# Minibinder designs against a Haematobacter response regulator

The target was a response regulator from Haematobacter.

Target sequence: MSSAISGKMLSGKNILIVEDEAILALDLTFAMEDMGASVIGPCHRLRRALEMLGKGQIDGAILDVDLAGEAVFPLADDLVLRHIPIVFHTGRHNSGELTRRYKGSAVCAKPTQPESVALTLAALIDNEVEIPPGFSGH

Starting binder sequence: MRKLKFSSKYAREMAKRIIRYYREMKEKDPEAAKRGKRRIEALIRLLEDYLKNEDLSEEQKAELRLIIKELKEALR

Computed backbone of the complex, before any changes:
Amino acid sequence: MSSAISGKMLSGKNILIVEDEAILALDLTFAMEDMGASVIGPCHRLRRALEMLGKGQIDGAILDVDLAGEAVFPLADDLVLRHIPIVFHTGRHNSGELTRRYKGSAVCAKPTQPESVALTLAALIDNEVEIPPGFSGH
Amino acid sequence: MRKLKFSSKYAREMAKRIIRYYREMKEKDPEAAKRGKRRIEALIRLLEDYLKNEDLSEEQKAELRLIIKELKEALR
Repeated sequence: MSSAISGKMLSGKNILIVEDEAILALDLTFAMEDMGASVIGPCHRLRRALEMLGKGQIDGAILDVDLAGEAVFPLADDLVLRHIPIVFHTGRHNSGELTRRYKGSAVCAKPTQPESVALTLAALIDNEVEIPPGFSGH
Repeated sequence: MRKLKFSSKYAREMAKRIIRYYREMKEKDPEAAKRGKRRIEALIRLLEDYLKNEDLSEEQKAELRLIIKELKEALR
């Protein structure tokens, strides 16, 4: 992927970000915008993220699993029912459980660079059926 | 919004990245430079809001002030 292609991989896509740490949420927003996306949120609480599901098209989501002591599973379940690709941006201890429960999702362990999180999500959106081997472990 | 869990190392590294982006784009792409300037300004506002948060240690406040100073310097 050339840098010019990277910068347009999410053009026209609406990306939900759910993250309770405001600096990280801002950093992720910048990374999505650099790829041409519009960001929905960022949402710092589960209730706000659930409200956003009803307000427009969401093409992909970045979810922090440890959202302010709230489990994100009701939100993740709803996104899967809507066929919206998910990247979980989380601590290392959840990776196996998340990929087993949410087949087709990806996990980026913190601290993964926001640009890498964005590239991982873009790959899921671009190829929802076939994921290149180099992307599944990020 | 819950209580800040904050890494000054992360904030410092983020600041360095967005400053570098801004400086590079000023010479290559004026529209990207305008976005870079606005991103620096947004981070400044966020860090200033953190300074108003009484839960920060004096060491954390001092680190945030240095990061804000660096961000403001990049805009000049």

Binding was never measured, and all structures and outcomes here were computed predictions.

1. Leucine in place of binder Met1 and glycine in place of Lys3 had a favorable predicted effect on binding. Neither original residue had steady target contact. Leu1 now grazed target Ala22, and binder Arg2 gained a backbone hydrogen bond to target Arg45, perhaps because the loop settled differently. This design became the baseline.

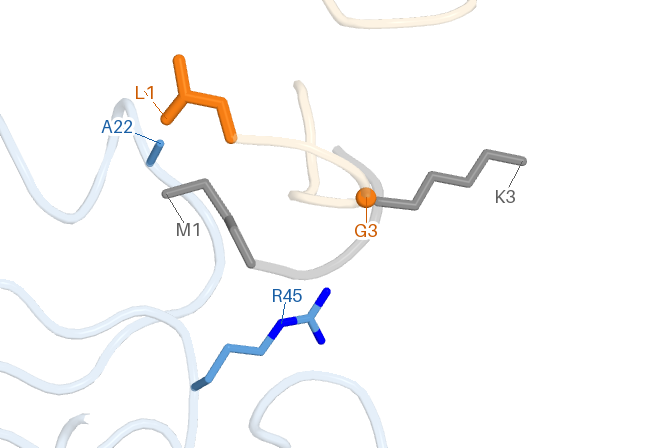
Leucine and glycine in place of Met1 and Lys3 near target Ala22 and Arg45, with the old binder overlaid on the new pose (old side chains gray, new orange, target residues blue). Each close-up shows one of several predicted models, with close polar atoms joined by dashes; the discussion ignores those that don't recur across predictions.

2. With phenylalanine in place of Leu1 and glutamine in place of Leu47, the binder's hold was predicted to loosen. Leu47 had packed against target Ile23, which the polar glutamine only brushed, and Phe1 found no steady contact. Binder Leu4 also left target His44. The baseline stood.

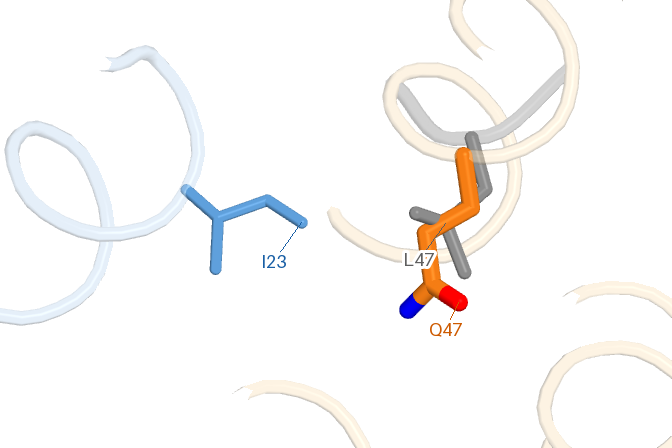
Glutamine in place of Leu47, beside target Ile23.

3. Due to methionine in place of both Arg2 and Arg39, alanine in place of Tyr21 and arginine in place of Tyr50, the modelled interaction was severely undermined. No reliable pose emerged. Arg39 had formed salt bridges with target Glu33 and Asp34, which uncharged methionine could not supply, though any of the mutations might have contributed.

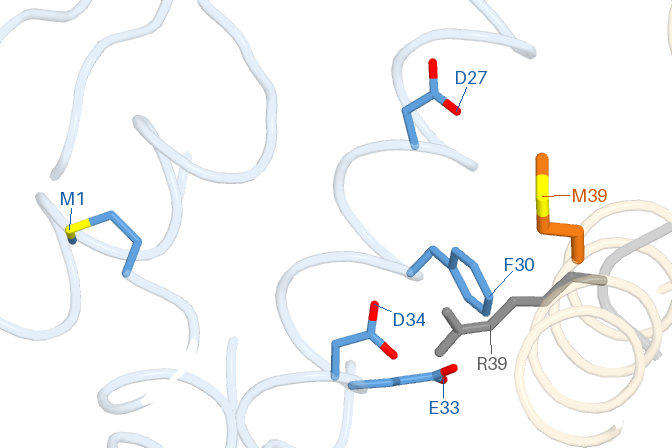
Methionine in place of Arg39, with target Met1, Asp27, Phe30, Glu33 and Asp34.

4. Against the baseline, the design with proline in place of Ser8 and leucine in place of Met14 roughly tied on predicted affinity. Position 8 stayed out of contact. Leucine kept methionine's packing against target Asp27 and Phe30 but not Leu26, and appeared an adequate hydrophobic substitute. The design was not adopted.

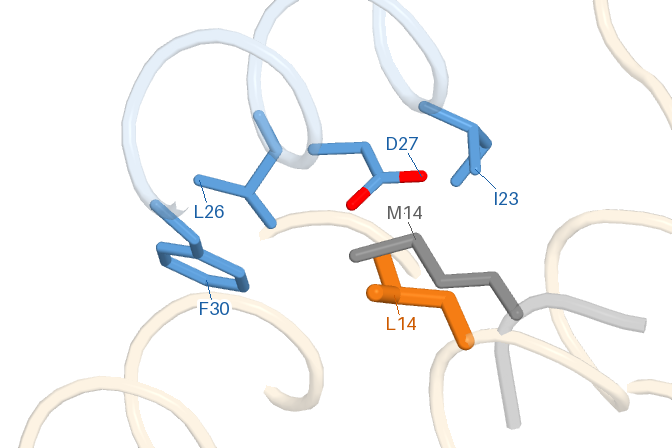
Leucine in place of Met14, with target Ile23, Leu26, Asp27 and Phe30.

5. Lysine in place of Ser7, arginine in place of Met14, valine in place of Leu43 and tyrosine in place of Leu46 were together highly unfavorable for predicted binding. The binder could not be placed with confidence. Met14, Leu43 and Leu46 had all rested against target Leu26, so added charge and altered shapes plausibly disrupted a hydrophobic cluster.

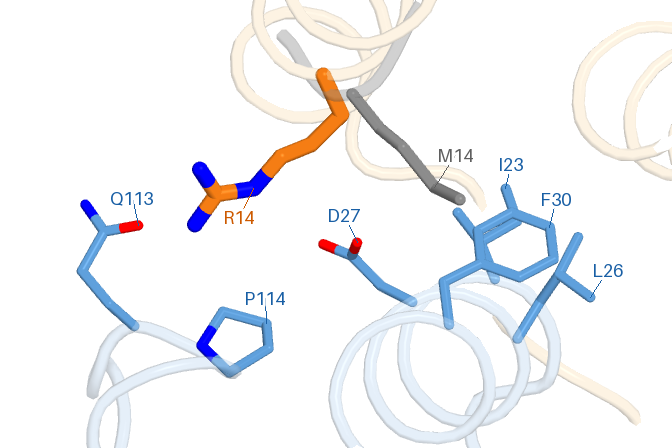
Arginine in place of Met14, overlaid on the earlier pose, with target Ile23, Leu26, Asp27, Phe30, Gln113 and Pro114.

6. With leucine in place of Tyr10 and histidine in place of Arg17, the binder's hold was expected to loosen sharply. Target Asp27 lost both the tyrosine's hydrogen bond and the arginine's salt bridge, and Leu10 reached only target Ile23. New backbone hydrogen bonds from binder Lys5 and Ser7 apparently did not compensate.

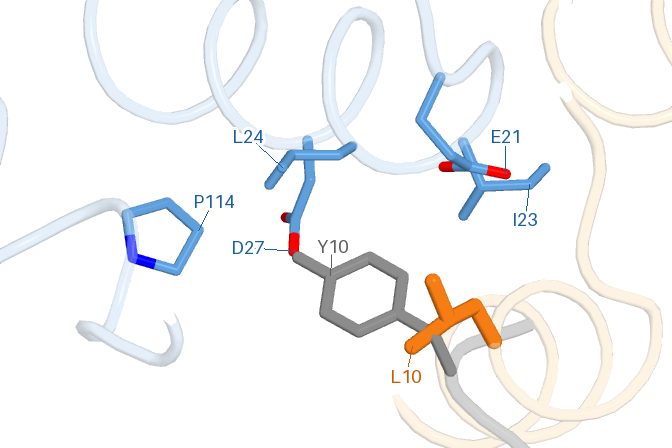
Leucine in place of Tyr10, with target Glu21, Ile23, Leu24, Asp27 and Pro114.

7. Aspartate in place of Met14 and tyrosine in place of Ala42 greatly undermined the computed interaction, leaving the pose uncertain. Both original residues had touched target Leu26. Aspartate may have been repelled by the neighboring target Asp27, and tyrosine may have been too large for alanine's space.

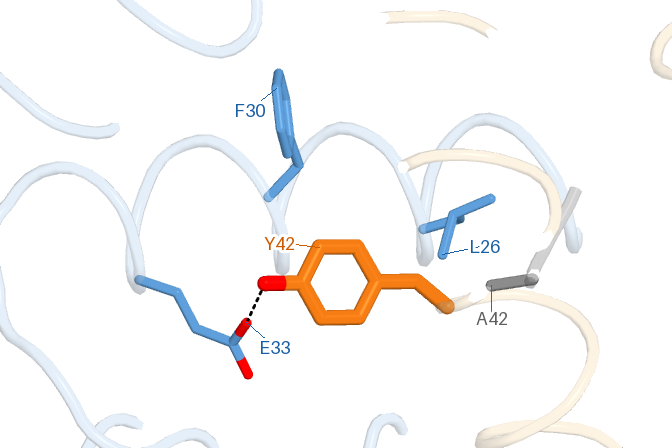
Tyrosine in place of Ala42, with target Leu26, Phe30 and Glu33.

8. Against the baseline, the design with aspartate in place of both Leu1 and Leu4, proline in place of Lys5 and arginine in place of Ala11 lost on predicted affinity. The mutated loop positions let go, ending Leu4's packing against target Asp20, Ala22 and His44. That loss seemed to outweigh a new salt bridge from Arg11 to target Glu21.

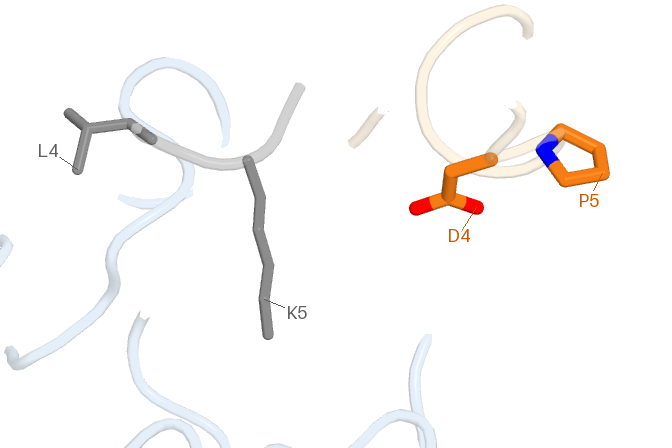
Aspartate and proline in place of Leu4 and Lys5, with the old binder overlaid on the new pose and no target residue near enough to draw.

9. Tyrosine in place of Phe6, phenylalanine in place of Tyr21, isoleucine in place of Leu46 and aspartate in place of Tyr50 had a strongly unfavorable predicted effect. The pose shifted, although positions 6 and 46 kept their partners. Tyr50 had covered target Ala22 and Ile23, whereas aspartate, probably ill suited to that nonpolar surface, only skimmed the latter.

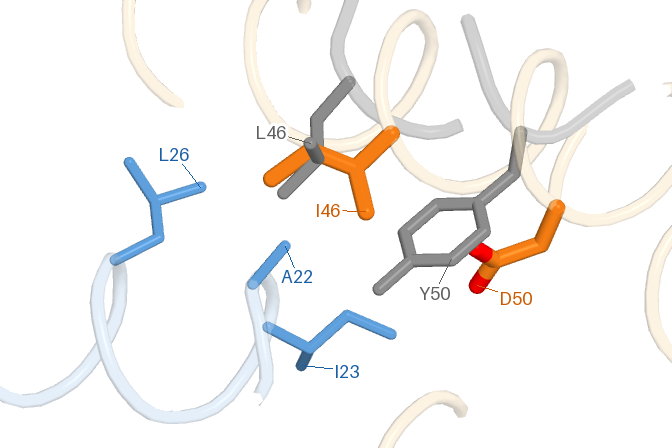
Isoleucine and aspartate in place of Leu46 and Tyr50, with target Ala22, Ile23 and Leu26.

10. With tyrosine in place of Met14 and asparagine in place of Arg17, the binder's modelled hold became far weaker. Tyr14 hydrogen-bonded to target Asp27, but the shorter, neutral Asn17 gave up the salt bridge there. As in design 6, losing Arg17 was a plausible cause, though not an isolated one.

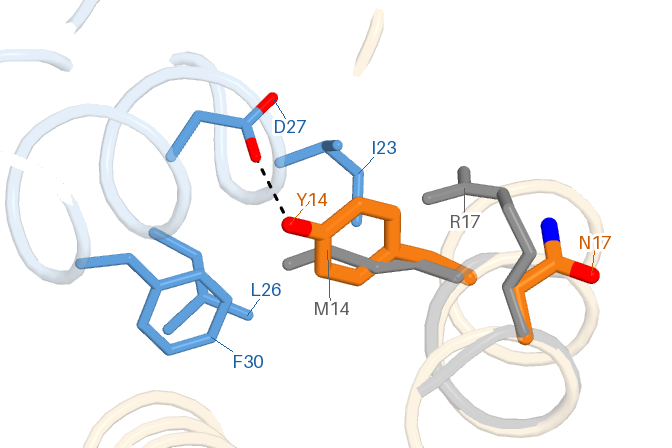
Tyrosine and asparagine in place of Met14 and Arg17 near target Ile23, Leu26, Asp27 and Phe30, with the old binder overlaid on the new pose.

11. Due to glutamine in place of Leu1, arginine in place of Lys5, isoleucine in place of Tyr10 and aspartate in place of Tyr50, the predicted interaction suffered heavily. No dependable pose remained. Both tyrosines had lain against target Ile23, and isoleucine lacked the hydroxyl to replace Tyr10's hydrogen bond to target Asp27.

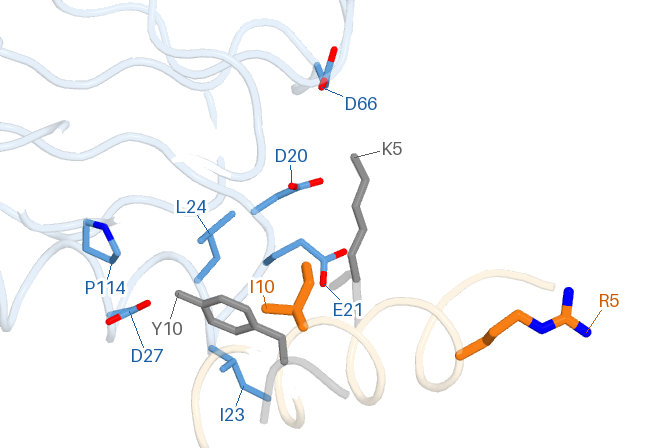
Isoleucine and arginine in place of Tyr10 and Lys5, with target Asp20, Glu21, Ile23, Leu24, Asp27, Asp66 and Pro114.

12. Against the baseline, the design with isoleucine in place of Gly3 and glutamate in place of Arg39 lost by a wide margin on predicted affinity. It had no convincing placement. Gly3 had made no steady contact, so the likelier cause was the charge reversal facing target Glu33 and Asp34.

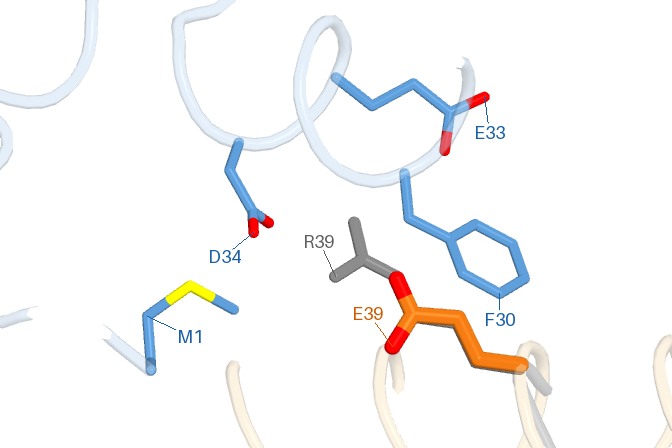
Glutamate in place of Arg39, overlaid on the earlier pose, with target Met1, Phe30, Glu33 and Asp34.

13. Tryptophan in place of Ala42 and methionine in place of Leu46 were very unfavorable for computed binding. Both positions kept their partners, and Trp42 also reached target Phe30. Binder Tyr50 left target Ile23 and binder Arg2 lost its hydrogen bond, but the contacts did not explain so large a drop.

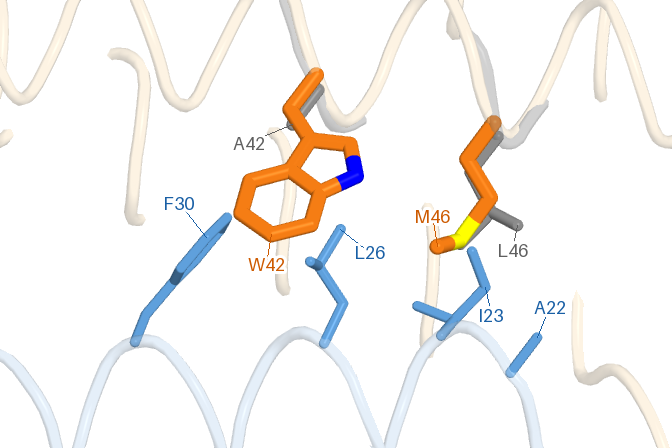
Tryptophan and methionine in place of Ala42 and Leu46, with target Ala22, Ile23, Leu26 and Phe30.

14. With histidine in place of Gly3, isoleucine in place of Phe6, leucine in place of Met14 and alanine in place of Lys69, the binder's hold was predicted to tighten. Positions 3 and 69 stayed out of contact, while Leu14 traded target Leu26 for Ile23. Backbone hydrogen bonds formed from binder Ile6 and Ser7 to target Glu21, and from binder Lys5 to target Ala22, although Arg2's bond to target Arg45 disappeared. Since Leu14 had also featured in the tied design 4, the better-seated loop was a plausible explanation. All four mutations entered the new baseline.

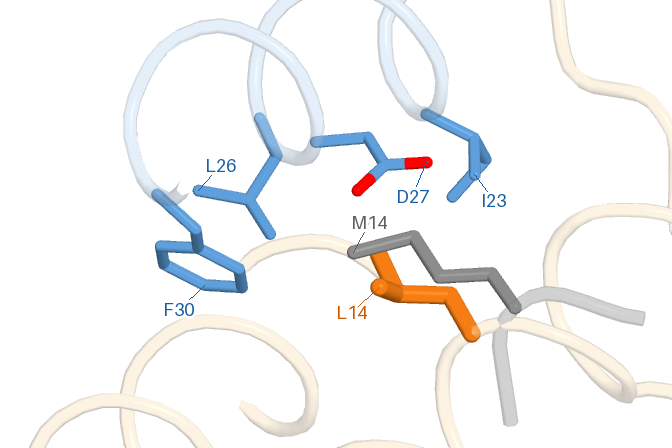
Leucine in place of Met14, among target Ile23, Leu26, Asp27 and Phe30.

15. Due to isoleucine in place of Leu4 and glycine in place of Ser7, the modelled interaction was undermined. The pose moved, position 4 stopped packing against target Ala22 and His44, and the loop's newly gained backbone hydrogen bonds vanished. Altered branching or glycine's flexibility may have unseated it. The baseline was kept.

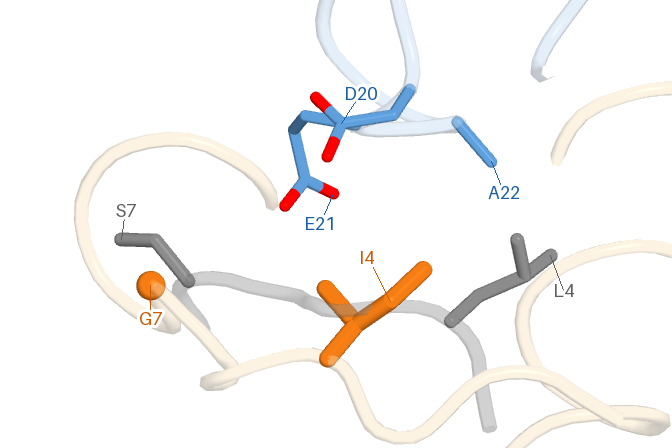
Isoleucine and glycine in place of Leu4 and Ser7 near target Asp20, Glu21 and Ala22, with the old binder overlaid on the new pose.

16. Against the baseline, the design with serine in place of Arg39 and tyrosine in place of Leu46 fell far behind on predicted affinity, with no trustworthy pose. Serine could not reproduce arginine's salt bridges, and tyrosine may have crowded target Ala22 and Leu26, where leucine had fitted.

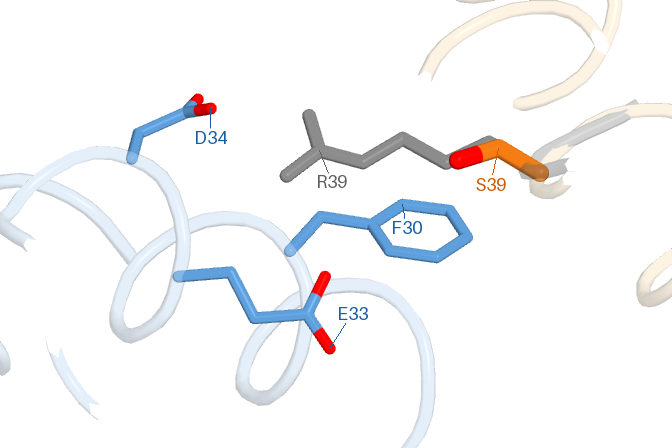
Serine in place of Arg39, overlaid on the earlier pose, with target Phe30, Glu33 and Asp34.

17. Lysine in place of Arg2 and arginine in place of binder Lys34 were about neutral for predicted binding. Arg2 had leaned on the like-charged target Arg45, while lysine made no steady contact, so lost packing and relieved repulsion may have cancelled. Position 34 stayed off the interface, and the baseline was unchanged.

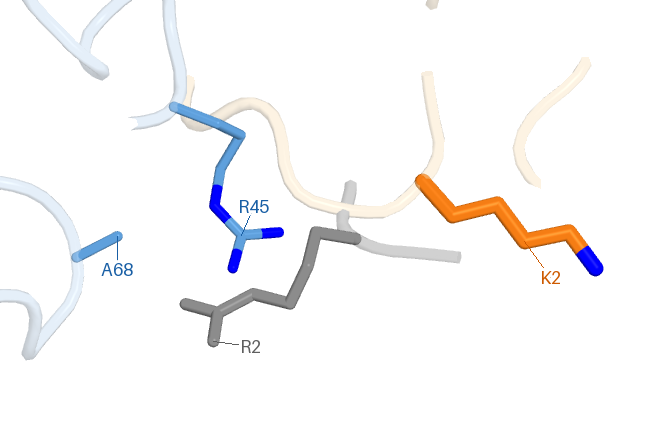
Lysine in place of Arg2, with target Arg45 and Ala68.

Design 14 was the best overall and was predicted to bind far better than the start, with a confidently modelled interface. It carried Leu1, His3, Ile6, Leu14 and Ala69.

Final binder sequence: LRHLKISSKYARELAKRIIRYYREMKEKDPEAAKRGKRRIEALIRLLEDYLKNEDLSEEQKAELRLIIAELKEALR

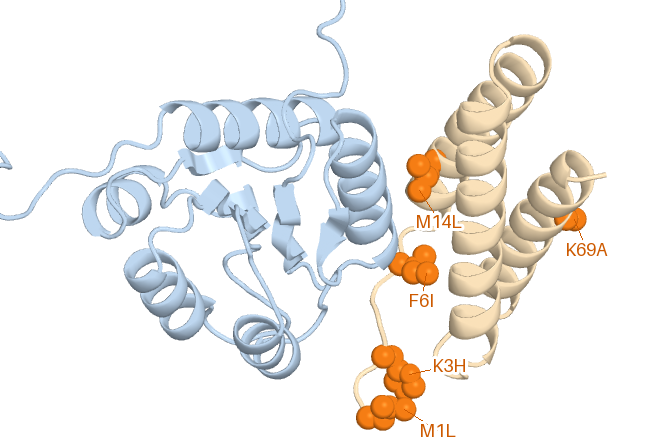
The final complex, with the target pale blue, the binder pale orange and side chains that differ from the start as orange spheres.

The predictions favored a binder that covered the target's hydrophobic Ala22, Ile23, Leu26 and Phe30 and paired with the acids beside them. Mutations always came in groups, so each positional preference remained an inference. On the binder's first helix, the favored residues were Tyr10, to pack and hydrogen-bond to target Asp27, a positive Arg17 facing the same acid, and leucine or methionine at 14. On the second, they were nonpolar Leu43 and Leu46 against target Leu26, and Arg39 spanning target Phe30, Glu33 and Asp34. The binder's opening loop did best with Leu4 against target Ala22 and His44, Lys5 paired with target Asp20, and backbone hydrogen bonds linking positions 5 to 7 with target Glu21 and Ala22.

The predictions disfavored every design that replaced binder Leu4, Tyr10, Arg17, Arg39 or Leu46, put a charged or aromatic residue at 14, or put a bulky ring at 42. Designs with a charge at binder position 50 also fared poorly, although Tyr50 was not among the final contacts.